The binder covers a patch where a helix runs beside a β-strand on the target, an HMA domain-containing protein from Bacteroidota.

Target sequence: MSHHVYKEEYVLVFRTNVKNKRHVKSISPLLDGHTSIIKWNIDLGDIDNVLRIEATQPECAPVIALLQQAGYACEELTD

The binder is a nanobody, with the starting sequence: QVQLVESGGGLVQTGDSLRLSCAASGRTSLLQAQGWFRQAPGKERELVAAIELDRDSTYYADFAKGRFTISRDNAKNMLYLRMSSLKPEDTAVYYCAARKGGWDFYDEEFMKYWGQGTQVTVSS

The predicted pose of the binder on its target:
């Protein structure tokens, strides 16, 4: 019997300083084009400007690097 | 790749109601927002209404509030715009549009996929 590998979706949540239309214009192509990102949204009205990502990988570092390279703060939100 | 096809436009009289439909096909699970835009002759295209798909939140332009209702049928991948109390100034080509990212403004520059448009003409 073959071993069935579970492919999971992971929810990653970040505090950012993405606040307005100009910022979204700069980051949306990067997030839309990333192969591990299934879905994403950002709460521009939240004090933490929360970015929520559904991804195929659990690691936050690639997302943090992506936003930082674009010039934005990005840190994982934990409990 | 997402394809959008509008239908349901036509000629109606002031005060009538009309429902527009937008059929989505292709990789529709990537979409995070959809909306309706309109363009009257000689005017710039303007947002009518939008919906954020995962949160089911809706937005309406001021002229649409109380008269228009945006809705979705997720099983059929259909977006609807029910328009009531139609006025001659609602005469326009209506477009369905969609995008992959989720956030709370719906300017047309951020929409990635567009339908061909459907004409709505409201006679006096």
């Amino acid at each position: 019997m073959s071993h069935h590998v579970y492919k999971e979706e992971y929810v990653l949540v970040f505090r950012t300083n993405v606040k307005n239309k100009r910022h979204v214009k700069s980051i949306s192509p990067l997030l839309d084009g990333h192969t591990s990102i299934i879905k994403w949204n950002i709460d521009l009205g939240d004090i933490d400007n929360v970015l929520r990502i559904e991804a195929t990988q659990p690691e936050c570092a690639p997302v943090i690097a992506l936003l930082q390279q674009a010039g934005y703060a990005c840190e994982e939100l934990t409990d | 790749q997402v394809q959008l096809v509008e239908s349901g436009g036509g000629l109606v009289q002031t005060g009538d109601s009309l429902r527009l439909s937008c059929a989505a096909s292709g990789r529709t699970s990537l979409l995070q927002a959809q909306g309706w835009f309109r363009q009257a002759p000689g005017k710039e295209r303007e947002l009518v209404a939008a919906i954020e798909l995962d949160r089911d939140s809706t937005y309406y332009a001021d002229f649409a509030k109380g008269r228009f209702t945006i809705s979705r049928d997720n099983a059929k991948n259909m977006l609807y715009l029910r328009m009531s109390s139609l006025k001659p100034e609602d005469t326009a080509v209506y477009y369905c549009a969609a995008r992959k990212g989720g956030w709370d403004f719906y300017d047309e520059e951020f929409m990635k996929y567009w339908g061909q448009g459907t004409q709505v003409t409201v006679s006096s």

Every structure here, and every verdict on whether a mutation helps, hurts or spares binding, is computed rather than measured. Numbering runs sequentially along each chain, without an antibody scheme. Mutations are always in the binder, and each mutant is built from and compared with the incumbent, the best design so far.

## Mutant 1

In CDR1, L30 grazes target I38, L31 has no stable contact, and Q32 rests on target K39. Is predicted binding lower or higher after L30I+L31I+Q32N?

Higher, and this becomes the incumbent. I30 settles against target I38, I31 brushes K39, and N32 keeps the K39 contact while hydrogen-bonding to the W40 backbone. A closer fit along the strand may explain the gain, though no single mutation can be credited.

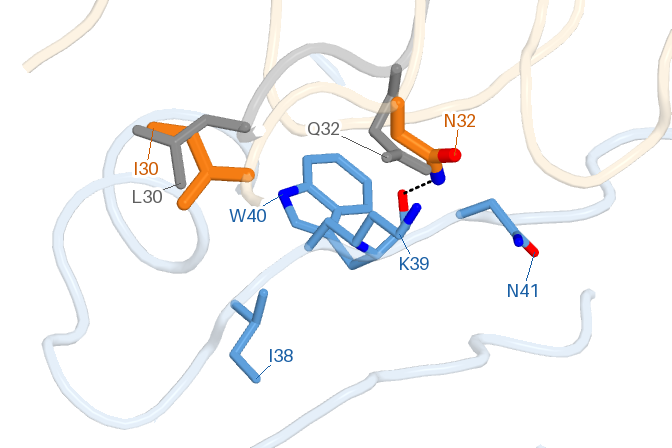
Q32N and L30I beside target I38, K39, W40 and N41, with old side chains gray, new ones orange and target residues blue. Each close-up shows one of several predicted models, with close polar atoms joined by dashes; a bond that most other predictions lack is treated as absent in the text.

## Mutant 2

Binder S29 skims target I38 and K39, while R55 in CDR2 hydrogen-bonds to target N41. What is the net effect of S29T+R55G?

A predicted loss in binding, so the incumbent stays. T29 behaves like serine, but G55 loses touch with the target, and binder D54 loses its salt bridge to target K39. The damage probably lies in CDR2.

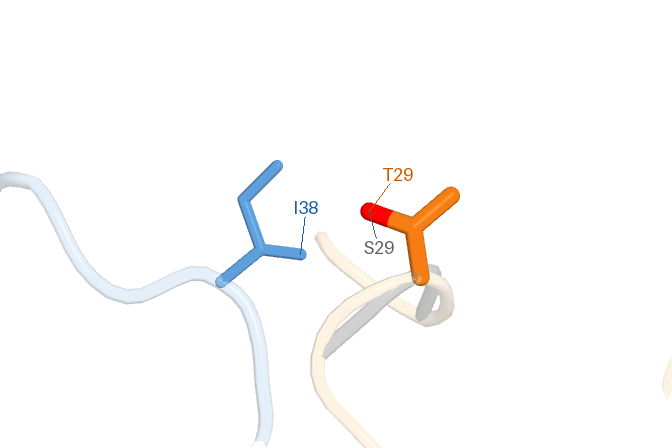
S29T beside target I38.

## Mutant 3

In CDR3, G101 lightly touches target D32 and W40, and K112 just reaches D32. Would G101S+K112R be considered affinity-maturing?

Yes, predicted affinity rises, and both mutations carry forward. S101 lies against target W40, while R112 forms a salt bridge with target D32 and a hydrogen bond with S28. Arginine's broad charged tip may engage the helix better than lysine's, although serine could contribute too.

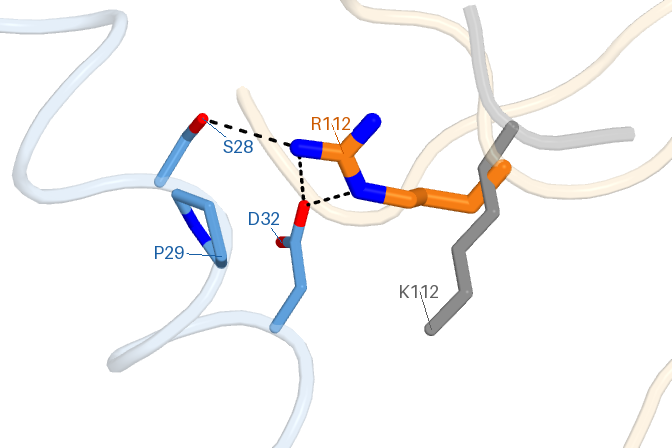
K112R near target S28, P29 and D32.

## Mutant 4

Binder K100 hydrogen-bonds to the target backbone at D32, I37 and W40. Further along CDR3, D107 and E109 form salt bridges with target K21 and K25, respectively. Is K100M+D107N+E109D likely to harm binding?

Yes, the predicted harm is large, and the incumbent stands. No reliable binding arrangement emerges. Methionine lacks lysine's hydrogen-bonding amine, asparagine removes a charge, and aspartate shortens the reach of another; any of these could matter.

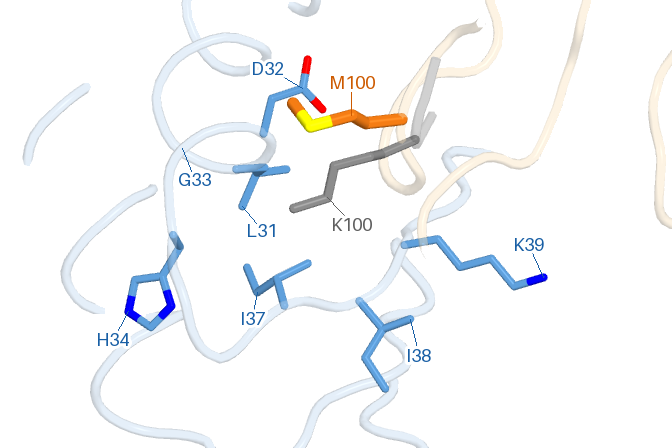
K100M, laid onto the earlier design's pose, near target D32, I37 and K39.

## Mutant 5

Binder I30 contacts target I38, K100 bonds to the target backbone, and F105 in CDR3 leans on target K21. Does I30L+K100R+F105I leave binding lower or higher?

Much lower, by prediction, so it is dropped. L30 and I105 keep their partners and R100 adds a bond to the target I38 backbone, but binder R112 loses its S28 bond and D32 packing. These modest shifts do not clearly explain so large a loss.

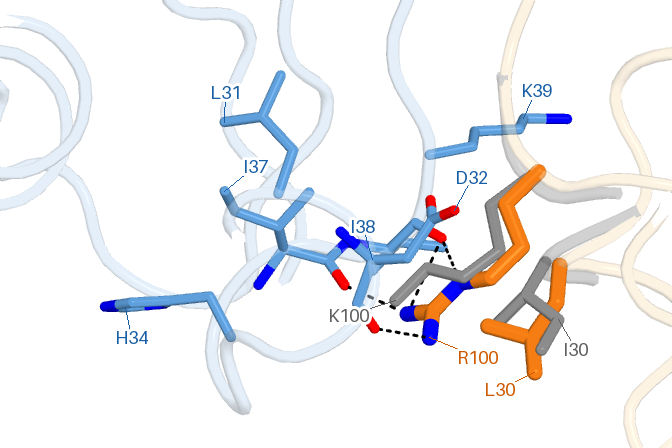
K100R and I30L near target D32, I37 and I38.

## Mutant 6

Binder R112 engages S28 and D32 on the target helix. What net effect does R112G have on binding?

A large computed loss, leaving the incumbent in place. The binder cannot be placed with confidence. Glycine removes the side chain and makes the backbone more flexible, so both lost contacts and a looser CDR3 are plausible causes.

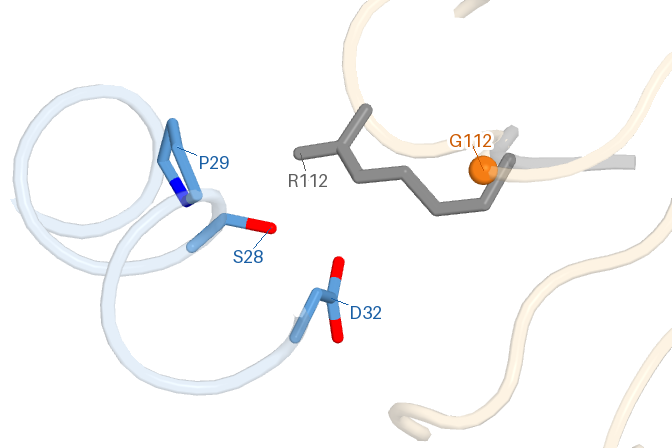
R112G near target S28, P29 and D32.

## Mutant 7

Binder I30 sits against I38 on the target strand. Would I30F mature affinity?

No, predicted affinity stays about flat, and I30 is retained. F30 also rests on target I38, suggesting room for different hydrophobic shapes. Binder R112 loses its hydrogen bond and salt bridge in this model, with no evident net cost.

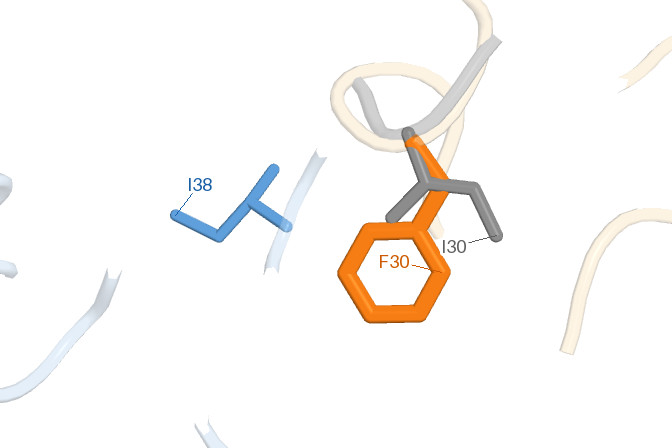
I30F beside target I38.

## Mutant 8

W103 in CDR3 covers target K21, V24, I42 and L44, and F105 also touches K21. Is W103D+F105S likely to be harmful?

Yes, binding is expected to fall sharply, and neither mutation is kept. The modelled complex is too uncertain to interpret. Replacing both aromatic rings with small polar groups probably leaves the target's hydrophobic patch uncovered.

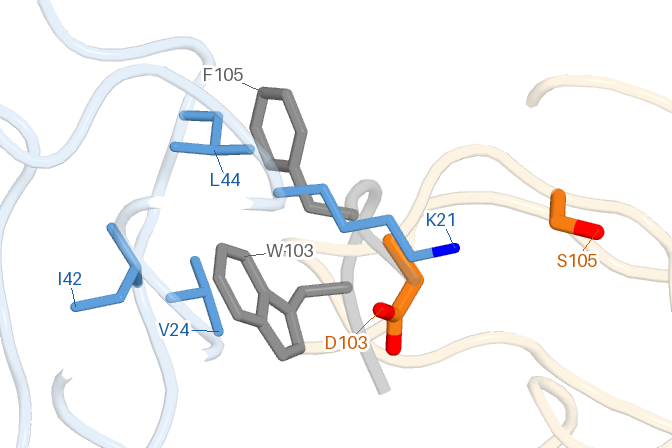
W103D and F105S near target K21, V24, I42 and L44.

## Mutant 9

Binder W103 thus still spans target K21, V24, I42 and L44. Is binding lower or higher after W103F?

Higher in the prediction, giving a new incumbent. F103 nestles against target V24, W40 and I42, while binder F105 gains contact with target L44 and binder F110 with V24. The smaller ring may fit better between helix and strand, letting its neighbours close in.

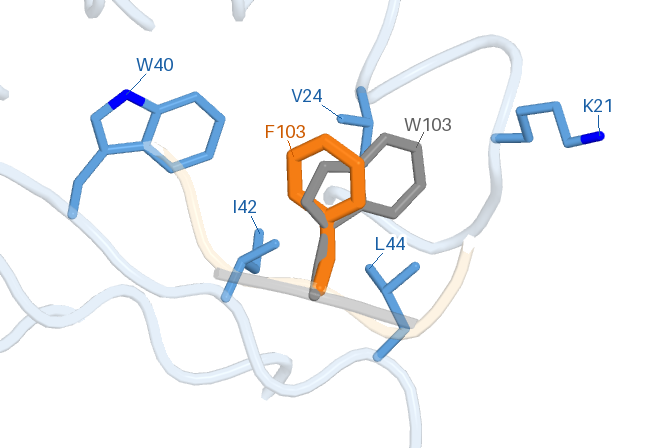
W103F among target K21, V24, W40, I42 and L44.

## Mutant 10

Binder S29 grazes target I38 and K39, F103 occupies the hydrophobic patch, and R112 holds target S28 and D32. What is the net effect of S29F+F103D+R112S?

A large loss in predicted binding; the incumbent remains. F29 contacts target I38, D103 hydrogen-bonds to N41 and the I42 backbone, and S112 hydrogen-bonds to D32. These contacts apparently cannot replace the lost ring and salt bridge.

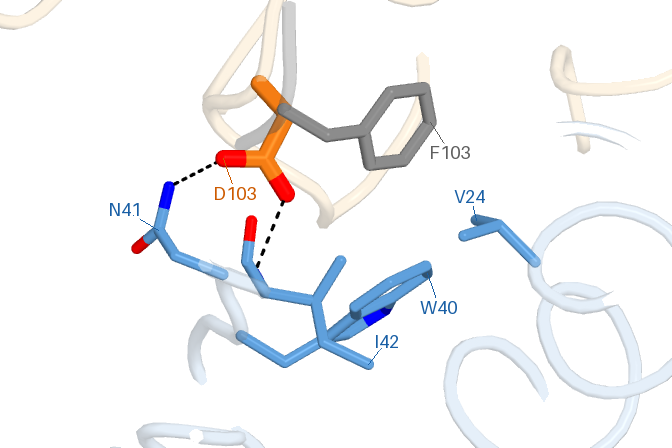
F103D near target V24, W40, N41 and I42.

## Mutant 11

Binder F103 presses against target V24, W40 and I42. Would F103N count as affinity-maturing?

No, it severely erodes predicted affinity and is discarded. N103 touches target I42 and bonds to its backbone but leaves V24 and W40, while binder N32 loses its hold on the strand. This lone mutation suggests that a hydrogen bond is a poor trade for hydrophobic burial here.

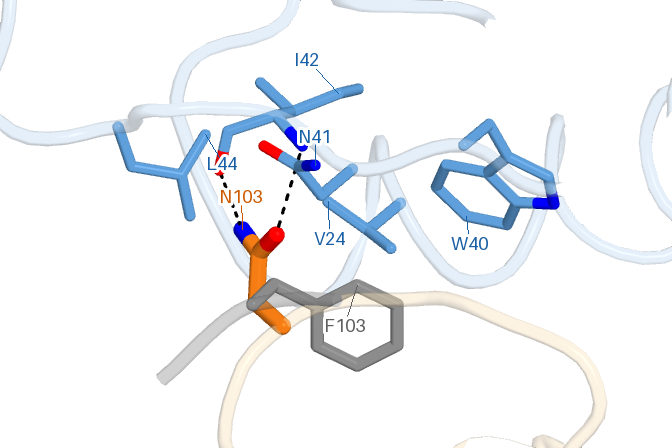
F103N near target V24, W40 and I42.

## Mutant 12

Binder G102 pairs backbone to backbone with target W40 and I42, and F105 contacts target K21 and L44. Is G102S+F105Y likely to hurt binding?

No, it is predicted to help, and it becomes the incumbent. S102 preserves the pairing and adds contact with target N41. Y105 keeps the ring's partners, reaches target N20 and hydrogen-bonds to the K21 backbone. Some contacts shift elsewhere, but both mutations plausibly extend an existing fit.

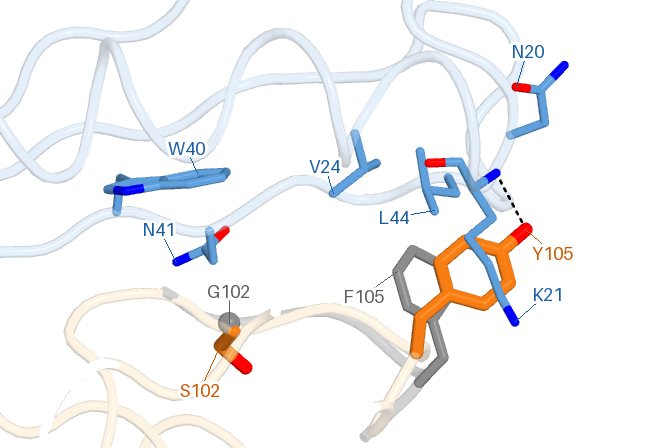
F105Y and G102S near target N20, K21, W40, N41 and L44.

## Mutant 13

Binder D107, E109 and R112 form salt bridges with target K21, K25 and D32, respectively. Is binding lower or higher after D107E+E109Y+R112N?

Neither; it is predicted to be essentially the same, so the incumbent holds. E107 keeps the bridge to target K21, Y109 lies along K25, and N112 hydrogen-bonds to D32. Packing and hydrogen bonding may compensate for the missing charge pairs.

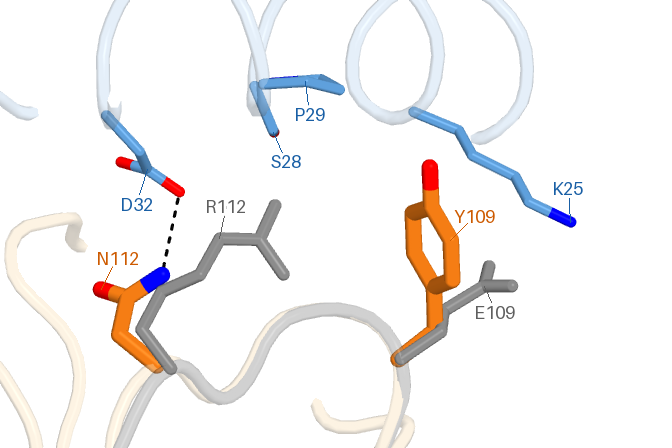
R112N and E109Y near target K25, S28 and D32.

## Mutant 14

Binder K100 bonds to the target backbone at D32, I37 and W40, while F103 covers target V24, W40 and I42. What is the net result of K100R+F103N?

A steep loss in computed binding, and neither is adopted. R100 again adds a bond to the target I38 backbone, but N103 touches only V24. F103N was very damaging alone and could account for this, leaving arginine's own effect unclear.

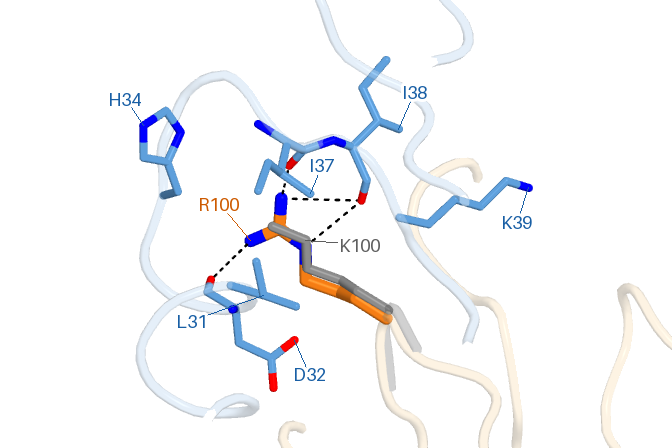
K100R near target D32, I37 and I38.

## Mutant 15

D54 in CDR2 hydrogen-bonds to target N41, and S101 rests on target W40. Would D54T+S101N mature affinity?

No, predicted affinity drops greatly, and the incumbent stays. T54 makes no lasting contact. N101 keeps target W40 and bonds to D32, but binder F110 loses target V24. The missing CDR2 bond or a CDR3 displaced by the larger side chain could be responsible.

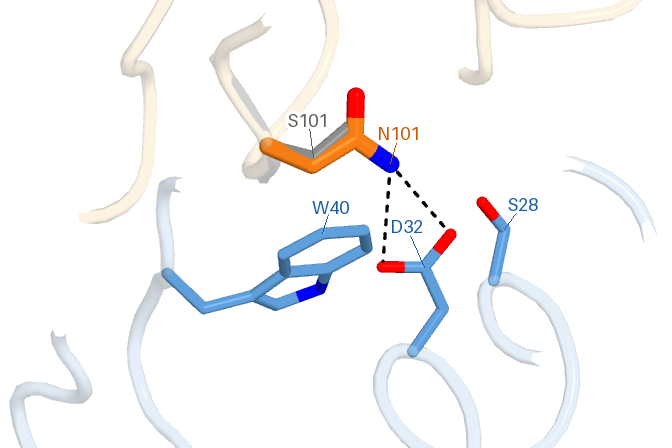
S101N near target S28, D32 and W40.

## Mutant 16

Binder F103 sits on target V24, W40 and I42, and D107 pairs with target K21. Is F103Y+D107E likely to harm binding?

Yes, severely by prediction, so it is set aside. Both new residues keep the old partners, although binder S29 and D54 lose hydrogen bonds to the strand. The contacts explain little. Since D107E appeared in a neutral mutant, suspicion falls on placing tyrosine's hydroxyl in a hydrophobic site.

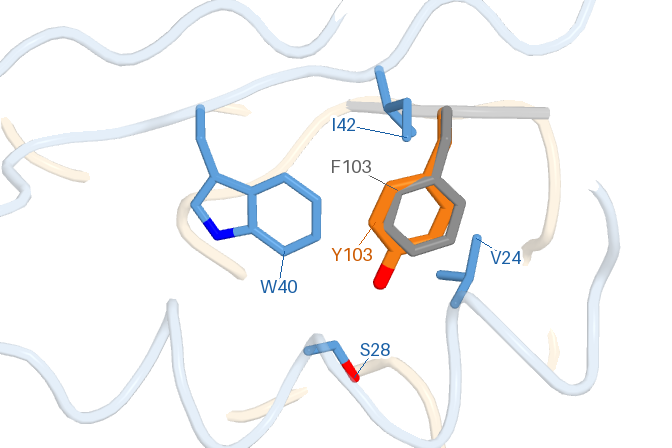
F103Y among target V24, S28, W40 and I42.

## Mutant 17

Binder Y105 touches target N20, K21 and L44 and bonds to the K21 backbone. Does Y105T make binding lower or higher?

Lower, as modelled, so tyrosine stays. T105 retains only the packing against target K21. Threonine is probably too short to reach the neighbouring loop residues or supply the same hydrogen bond.

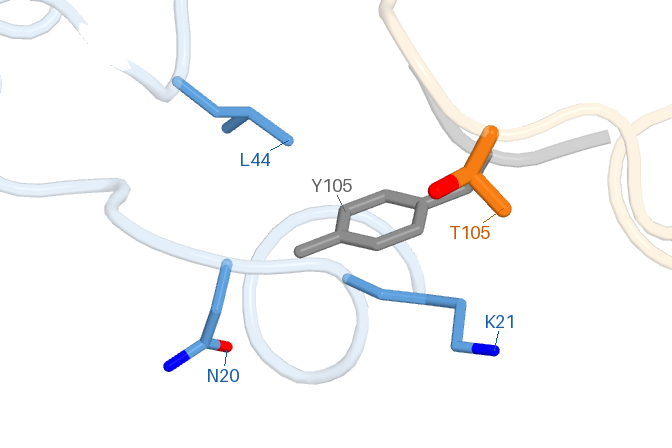
Y105T near target N20, K21 and L44.

## Mutant 18

Binder Y105 contacts target N20, K21 and L44, while F110 lies across K21, V24 and K25 on the target helix. What is the net effect of Y105E+F110H?

A large predicted loss, and the incumbent is unchanged. No dependable model of the complex results. Making both positions more polar probably sacrifices hydrophobic contact, which a negative charge near the target's lysines does not seem to offset.

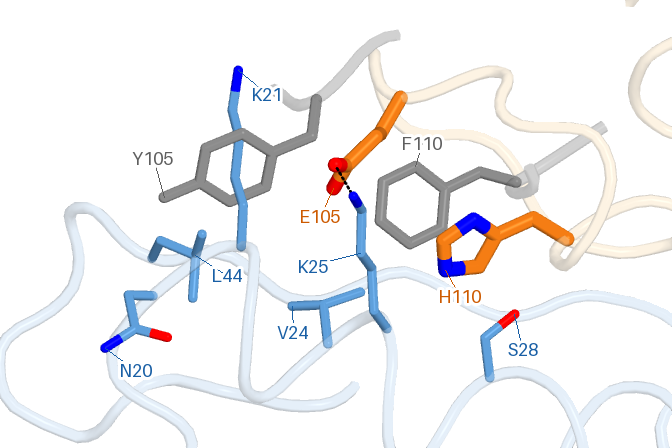
Y105E and F110H near target N20, K21, V24, K25 and L44.

## Mutant 19

Binder R112 lies against target D32 and forms a salt bridge with it. Would R112S be an affinity-maturing change?

No, it erodes predicted affinity, and arginine is kept. S112 only grazes target D32. Given that asparagine was tolerated alongside other mutations, serine's weakness may be short reach as much as missing charge.

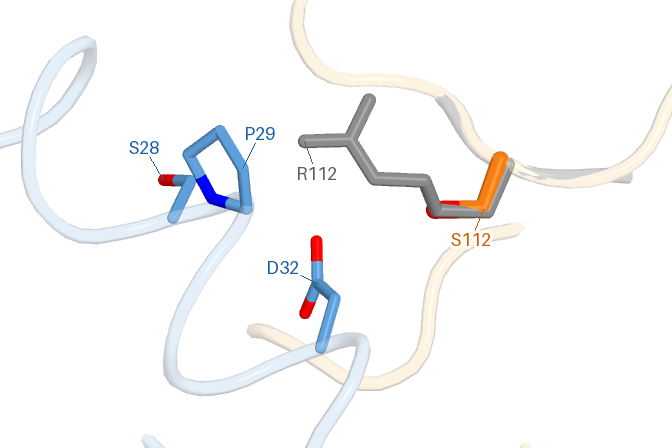
R112S near target S28, P29 and D32.

## The resulting design

The best design is mutant 12, which carries L30I+L31I+Q32N+G101S+G102S+W103F+F105Y+K112R relative to the start. It is predicted to bind far better than the starting nanobody, with a confidently modelled interface.

Its sequence: QVQLVESGGGLVQTGDSLRLSCAASGRTSIINAQGWFRQAPGKERELVAAIELDRDSTYYADFAKGRFTISRDNAKNMLYLRMSSLKPEDTAVYYCAARKSSFDYYDEEFMRYWGQGTQVTVSS

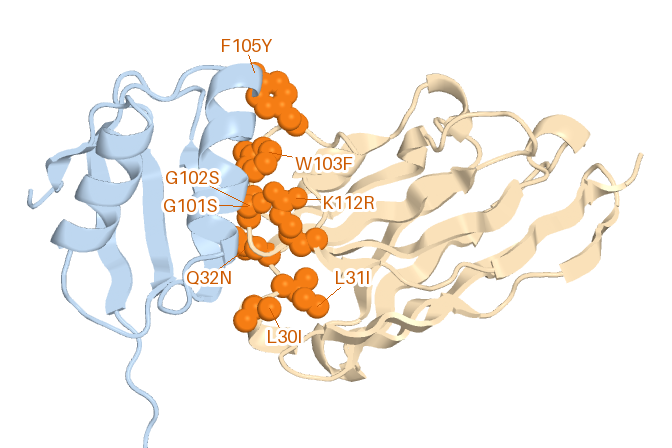
The whole final complex, with the target pale blue, the binder pale orange and side chains that differ from the start as orange spheres.

## What this target wants

The predictions favor an interface carried by CDR3. Binder positions 100 and 102 pair with the target strand's backbone, and the best design has lysine at 100 and small serines at 101 and 102. Phenylalanine is the preferred residue tried at 103, against target V24, W40 and I42. Aromatic Y105 and F110 extend the cover around target K21.

Around this core, the predictions favor arginine at 112 facing target D32 and an acidic residue at 107 facing target K21. Binder E109 pairs with target K25, though the charges at 109 and 112 can be exchanged for other contacts in at least one combination. A hydrophobic residue at 30, with N32 and D54, supports the binder along the strand.

They disfavor polar or charged replacements at 103, probably including tyrosine, loss of the ring at 105, and glycine or serine at 112. Replacing K100 also looks risky, although it is never tested alone. Extra hydrogen bonds do not rescue predicted binding when the ring at 103 is lost.